Scientist: The target is a DUF47 family protein from Ignisphaera aggregans: MSLVSLLETTVHRHARHVRRYRQLEIESLDEHAIDVVKKYVGKLRKLTVEMNSILNSISEDAVRSMDQDSLSRLDMLTFYIHEVALNEEEEVLRTLLSLQNRLGIEIVSYKDFEYVKMAKDLAKRINTLTQLLLK

The starting minibinder is: DEEEYFEIFKKLYKALYLLRQEAKNPKLRKKVSKIMKELKRNFKKSREKGRKSKNDDTILERFKEAAKRLYAEVNR

Predicted structure:
Amino acid sequence: MSLVSLLETTVHRHARHVRRYRQLEIESLDEHAIDVVKKYVGKLRKLTVEMNSILNSISEDAVRSMDQDSLSRLDMLTFYIHEVALNEEEEVLRTLLSLQNRLGIEIVSYKDFEYVKMAKDLAKRINTLTQLLLK
Amino acid sequence: DEEEYFEIFKKLYKALYLLRQEAKNPKLRKKVSKIMKELKRNFKKSREKGRKSKNDDTILERFKEAAKRLYAEVNR
């Protein structure tokens, strides 16, 4: 499976997982609900870290060697990542940070925001290159 | 509101991207890709100016309708 295909799969799982935020039912927070939110964040973190790993594996030389179909796929994917997917994740993390501060519990960490920023920067750099290389 | 415009654009691009990933018909995938290219172009132009253009609302409605039709094709 190519790195582009791996990234596409990870991004699809990430998007579905971010959407599950609406199912957390934050207004009815009991001990079970807090555990569900922590598990949600744990899974979200794993997907973002995986995304970072795949993005780091896509070298500039590899991108320059891609055919136009692969470049088009990567261009659409990396634009989606940095403009849509990770901005949505950041919004979720900020809302959970606000909840964390209100309740005095640990749900998200500074590292979670760092992972998002790193992935956004990597995806943006690749997207700038794909835009230049597409005809 | 310019922030609302950019948020609507991002939701539309998300919907189209995910639709493209699920679509197995090559013709449908090409149609979706073409619309996504046009959306990305319009978004970057508006973002670089820092403002919504005069026709951006009309453009978004066109793309919303195109996305609805394409989504119906995938789910048939």

All structures and binding outcomes here are computed, not measured.

What happens with the binder mutations F9Y/Y13M/Q21L/R47Q?

Colleague: Originally, F9 rests on target F79, Y13 contacts target M76, F79 and Y80, Q21 grazes target E8, and R47 forms a salt bridge with target E83. The variant is predicted to bind worse and is dropped. It has no reliable placement, and no single mutation can be blamed.

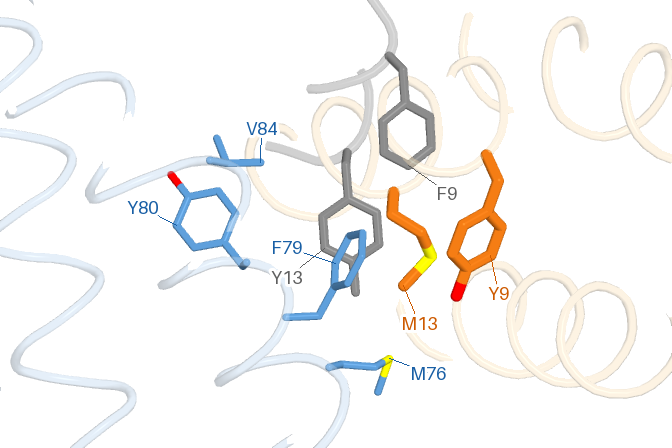
Binder Y13M and F9Y near target M76, F79 and Y80, with old side chains gray, new ones orange and target residues blue. Dashes in these pictures mark polar contacts in a single prediction; only those that persist from model to model count as bonds in the text.

Scientist: What about Y17V? That tyrosine lies against target M76, L77 and Y80.

Colleague: It is predicted to be harmless, but is not adopted. Valine keeps only Y80, while binder R20 gains a salt bridge to target E8, which may offset the lost packing.

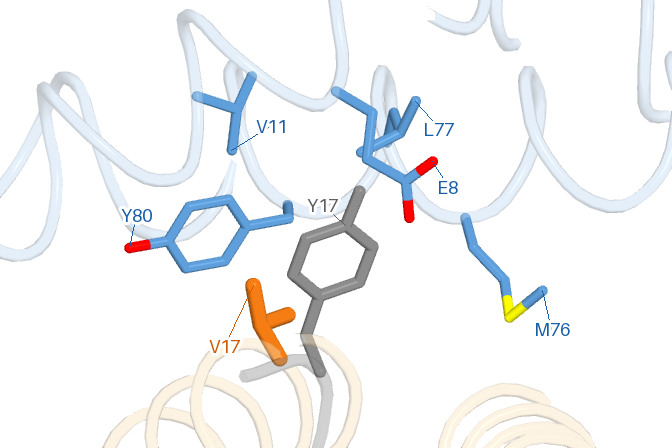
Y17V near target M76, L77 and Y80.

Scientist: Binder K40 pairs with target D75, hydrogen-bonds to N127 and touches F79 and Q131. How does K40F fare?

Colleague: It comes out behind in the prediction, with no dependable pose. Phenylalanine can form neither the salt bridge nor the hydrogen bond, a plausible cost.

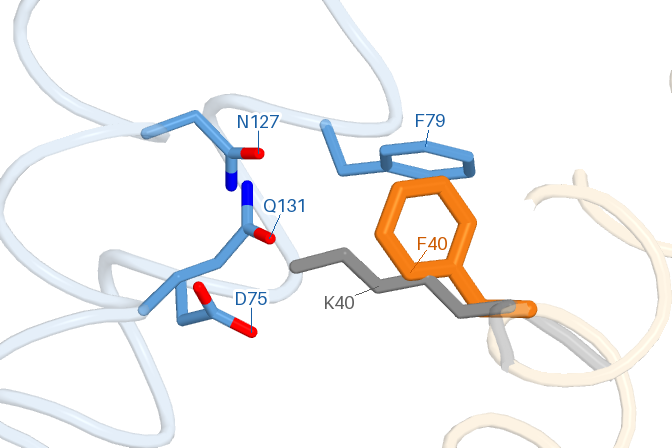
K40F overlaid on the earlier pose, near target D75, F79, N127 and Q131.

Scientist: And M36W, where the binder's methionine meets target M76?

Colleague: Predicted binding is about level, so methionine stays. The binder adopts a different pose, with tryptophan just brushing target D75, so this does not show that the original site accepts the larger ring.

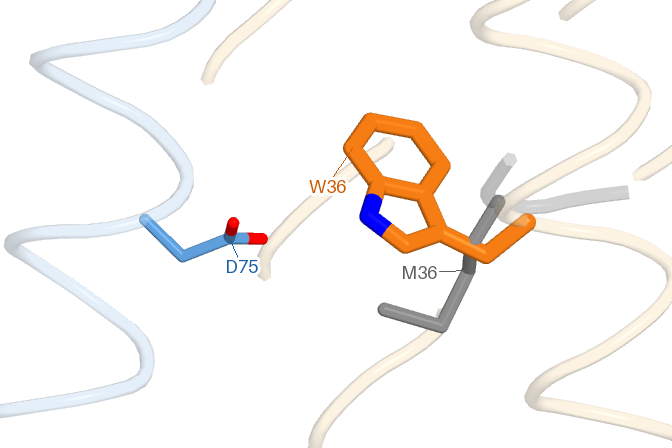
M36W near target D75, with the old binder overlaid on the new pose.

Scientist: What does Y13H do? The tyrosine hydrogen-bonds to the backbone of target M76 and leans on F79 and Y80.

Colleague: It is predicted to be harmful, and the binder's position becomes uncertain. The smaller, more polar histidine probably covers this hydrophobic patch less well.

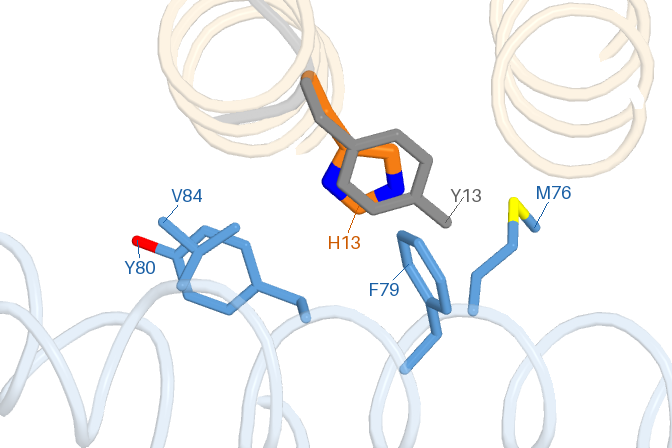
Y13H near target M76, F79 and Y80.

Scientist: How about D1S/F9L/K14E/Y17V?

Colleague: Binder D1 has no stable contact, while F9 and Y17 sit on that same patch. Binder K14 touches target Y80 and V84 and pairs with E88, close to the positive R19. This variant is inferior by the score and lacks a trustworthy pose. Glutamate might repel target E88, though that mutation is not isolated.

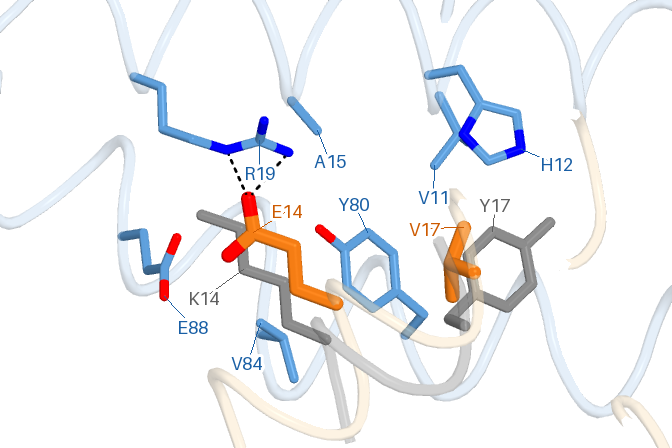
K14E and Y17V near target R19, Y80, V84 and E88.

Scientist: Binder K10 rests against target V84. What comes of K10R?

Colleague: It is predicted to bind far better and becomes the working design. Arginine lies against target E83 and forms a salt bridge with it. The charge is unchanged, so the benefit likely comes from the reach and shape of its guanidinium group.

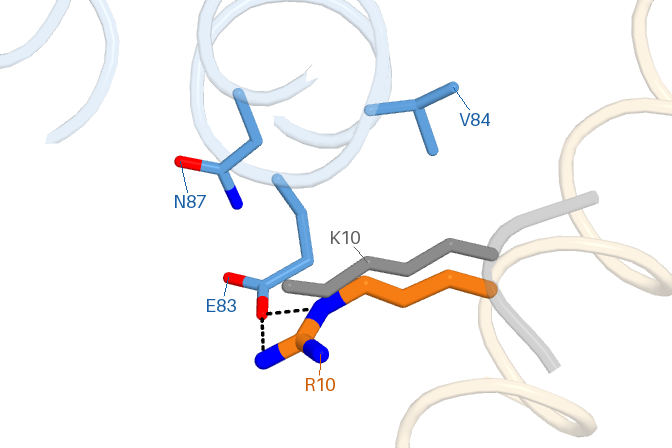
K10R near target E83, V84 and N87.

Scientist: And Q21F? That glutamine has no consistent target contact in the working design.

Colleague: The prediction hardly moves, so glutamine remains. Phenylalanine reaches target E8, T9 and H12, but binder Y17 loses target M76, and the changes may cancel.

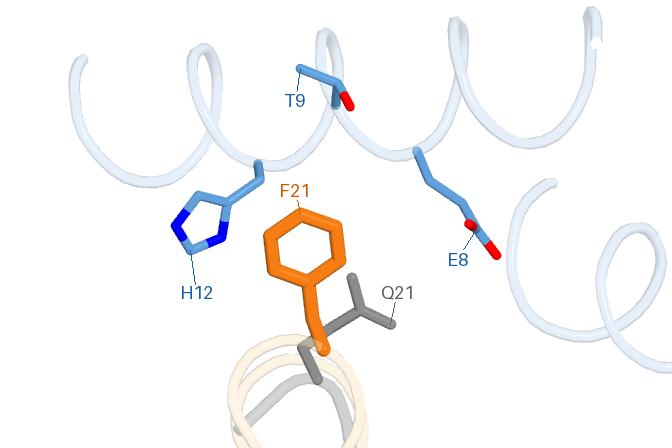
Q21F near target E8, T9 and H12.

Scientist: What about K14Y, replacing the lysine that lies across target Y80 and V84 and pairs with E88?

Colleague: It comes out far behind in the prediction, without a credible pose. A ring could still offer packing, which suggests that the lost positive charge matters, although bulk may also contribute.

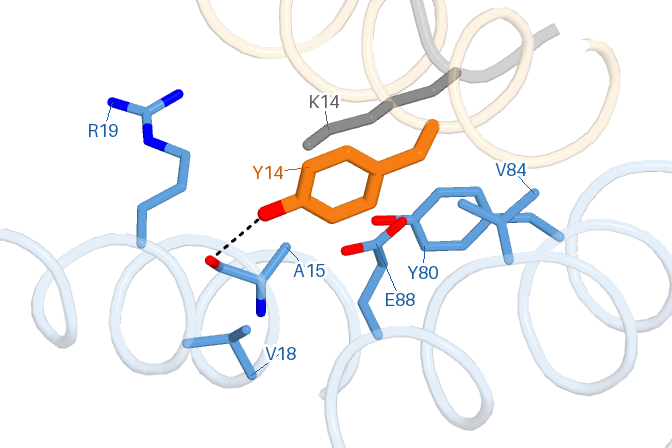
K14Y near target R19, Y80, V84 and E88.

Scientist: Binder M36 still touches target M76. How does M36A do?

Colleague: It is predicted to be helpful and joins K10R in the working design. Alanine keeps the M76 contact. Binder Y13 trades its hydrogen bond to that residue's backbone for packing, and binder Y17 gains a hydrogen bond to target H12. A smaller side chain may let its neighbours settle around target M76.

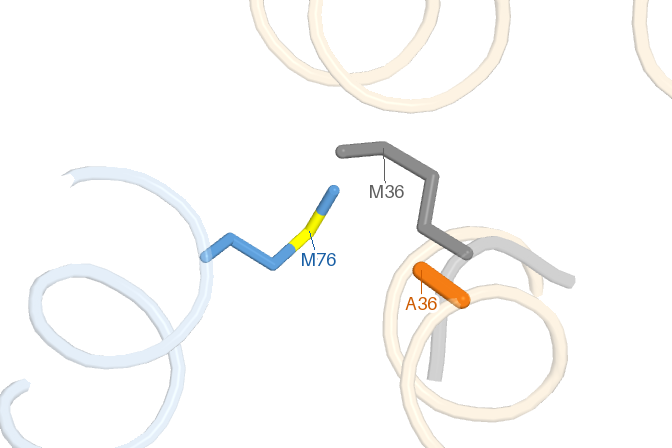
M36A beside target M76.

Scientist: With binder Y13 now nestled against target M76, F79 and Y80, what does Y13H do?

Colleague: Here it is predicted to bind far worse, and cannot be placed reliably. Both histidine results suggest that this patch favors tyrosine's larger ring.

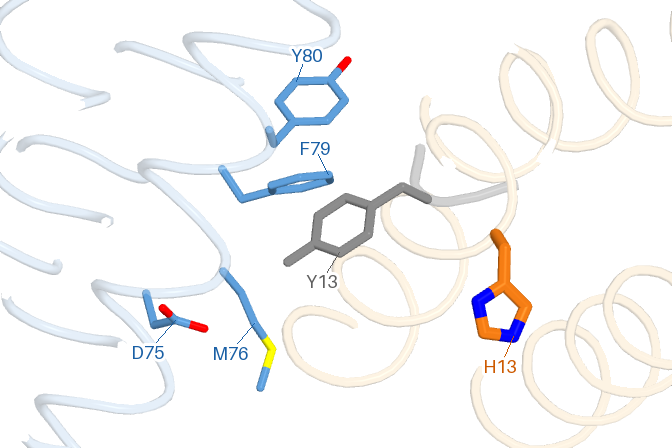
Y13H near target D75, M76, F79 and Y80.

Scientist: What happens with R10H/Y13V/Y17D/R20E?

Colleague: Beforehand, R10 pairs with target E83, the two tyrosines cover the patch around target M76 and Y80, and R20 touches target M76 and the like-charged R73. The variant is far inferior by the score, with no convincing pose. Losing a salt bridge and two rings together is a likely cause, but their shares are unknown.

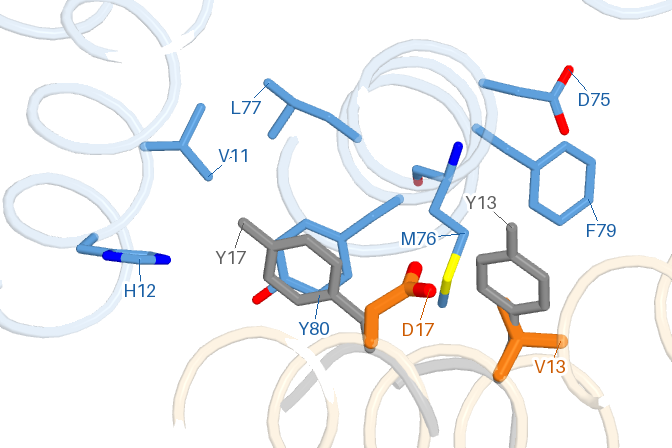
Y17D and Y13V overlaid on the earlier pose, near target H12, M76, F79 and Y80.

Scientist: And K40M? The lysine now pairs with target D75, lies along F79 and hydrogen-bonds to both N127 and Q131.

Colleague: The prediction puts it behind. Methionine touches target D75 and F79 but makes none of those polar bonds, so a similar length seems insufficient.

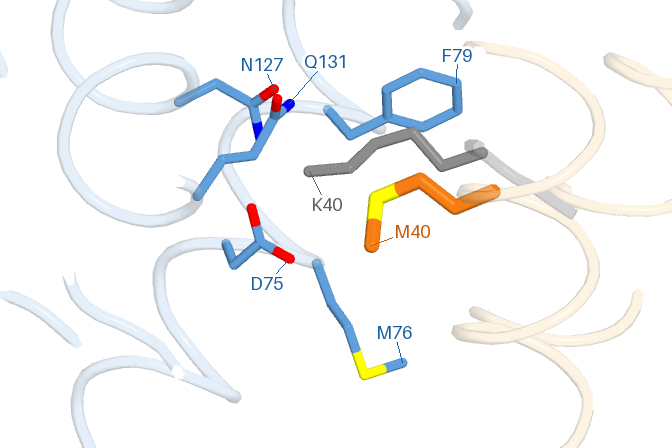
K40M near target D75, F79, N127 and Q131.

Scientist: What about K40R, starting from those same lysine contacts?

Colleague: It is predicted to bind far worse. Arginine keeps the salt bridge to target D75 and the F79 contact, but loses the hydrogen bonds. Binder R10 also loses its salt bridge to target E83, so the larger group may disturb the fit elsewhere.

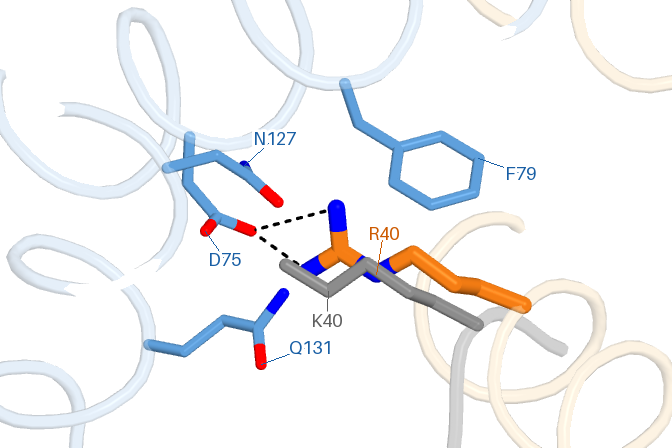
K40R near target D75, F79, N127 and Q131.

Scientist: And K40I, in place of that same lysine?

Colleague: It is predicted to be very harmful, so lysine stays. Isoleucine retains only target F79, presumably because a short, branched hydrocarbon cannot satisfy the polar groups nearby.

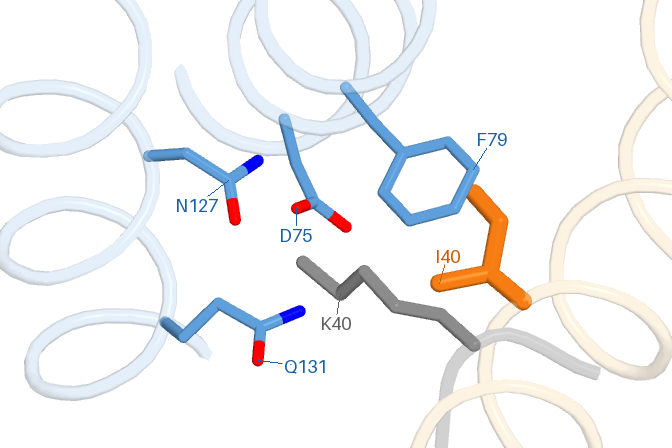
K40I near target D75, F79, N127 and Q131.

Scientist: How does K14I/Y17F/Q21E/K40F fare?

Colleague: In the working design, K14 and K40 pair with target E88 and D75, Y17 hydrogen-bonds to target H12, and Q21 rests on that histidine. The variant comes out far behind in the prediction, its placement unresolved. It removes both lysine charges and the tyrosine hydroxyl, any of which could matter.

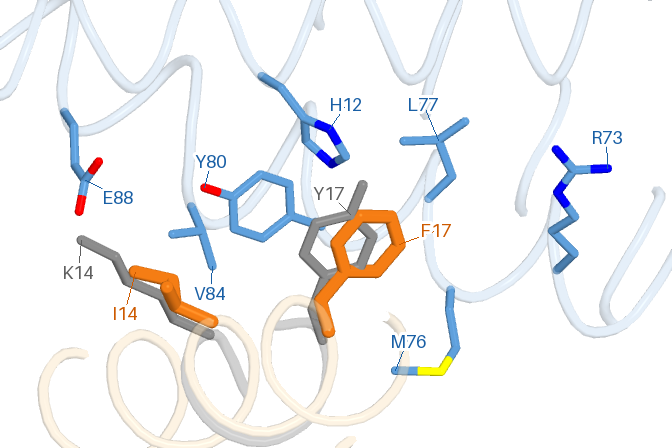
Y17F and K14I overlaid on the earlier pose, near target H12, Y80, V84 and E88.

Scientist: What about L18D/R20Y/S33L/K40R?

Colleague: Binder L18 has no lasting contact, R20 sits against target R73 and M76, S33 skims target S72 and M76, and K40 holds target D75, F79, N127 and Q131. The combination is predicted to bind better, and all four mutations enter the working design.

Aspartate forms a salt bridge with target R19. Tyrosine hydrogen-bonds to target R73, replacing a like-charge pairing, and leucine fits against target S72, R73 and M76. Arginine pairs with target D75 and here hydrogen-bonds to Q131. Since K40R alone is predicted to be very harmful, its companions may either accommodate it or outweigh its cost. None earns individual credit.

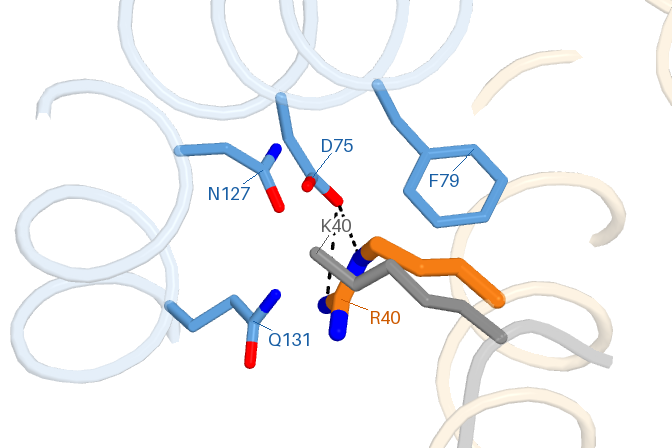
K40R within the combined variant, near target D75, F79, N127 and Q131.

Scientist: Binder R10 still pairs with target E83. What does R10D do?

Colleague: By the score, it is far inferior. Aspartate puts a negative charge beside target E83, and binder F43 loses its contacts with target F79 and E83. Repulsion replacing attraction is the likely reason.

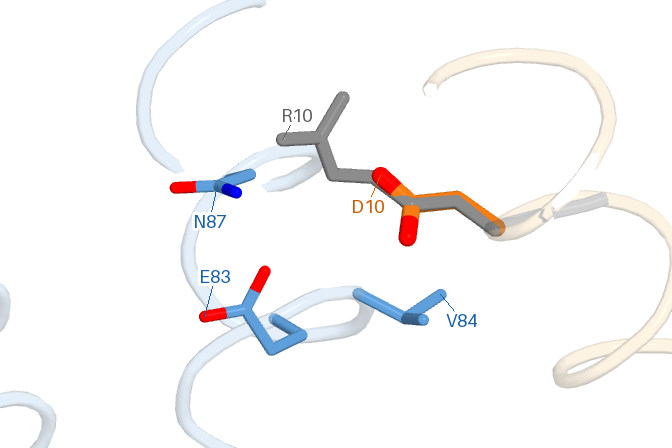
R10D near target E83, V84 and N87.

Scientist: And R10W, replacing that same partner of target E83?

Colleague: It is predicted to bind far worse, so arginine stays. No reliable pose emerges, but bulk apparently cannot substitute for the salt bridge.

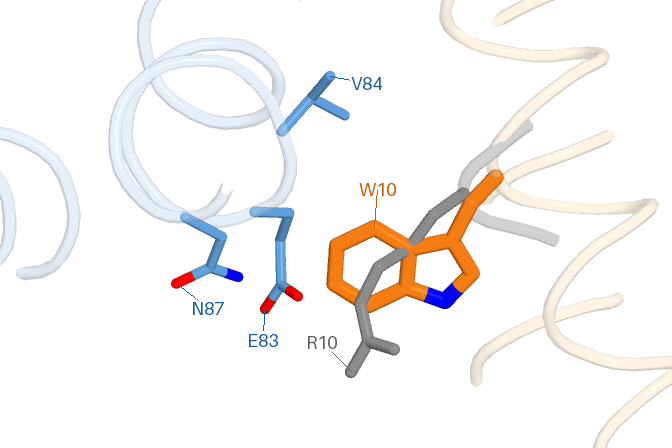
R10W near target E83, V84 and N87.

Scientist: Which design is best overall?

Colleague: The one carrying K10R/L18D/R20Y/S33L/M36A/K40R. It is predicted to bind far better than the start, with a confidently modelled interface: DEEEYFEIFRKLYKALYDLYQEAKNPKLRKKVLKIAKELRRNFKKSREKGRKSKNDDTILERFKEAAKRLYAEVNR

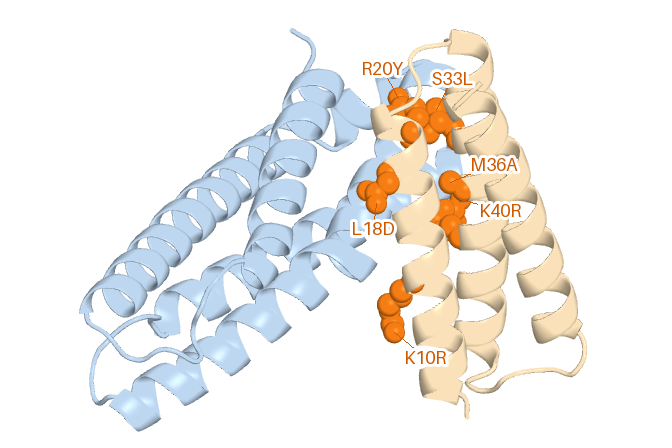
The final complex, with the target pale blue, the binder pale orange and side chains that differ from the start as orange spheres.

Scientist: So what does this target want from a binder?

Colleague: The predictions favor two helices covering the hydrophobic patch at target M76, F79 and Y80, with complementary charges around it. Binder Y13, Y17 and F43 supply aromatic packing. Position 13 prefers tyrosine to histidine, whereas 17 tolerates valine in the starting design. Beside target M76, a small alanine is favored at binder position 36.

Around that patch, the predictions favor binder arginine at 10 for target E83, lysine at 14 for target E88, and a positive, hydrogen-bonding side chain at 40 for target D75 and Q131. Arginine at 40 is supported only together with binder D18, Y20 and L33.

They argue against acidic or bulky neutral residues at binder position 10, tyrosine at 14, and nonpolar replacements at 40. Even a swap between lysine and arginine needs judging in its own surroundings.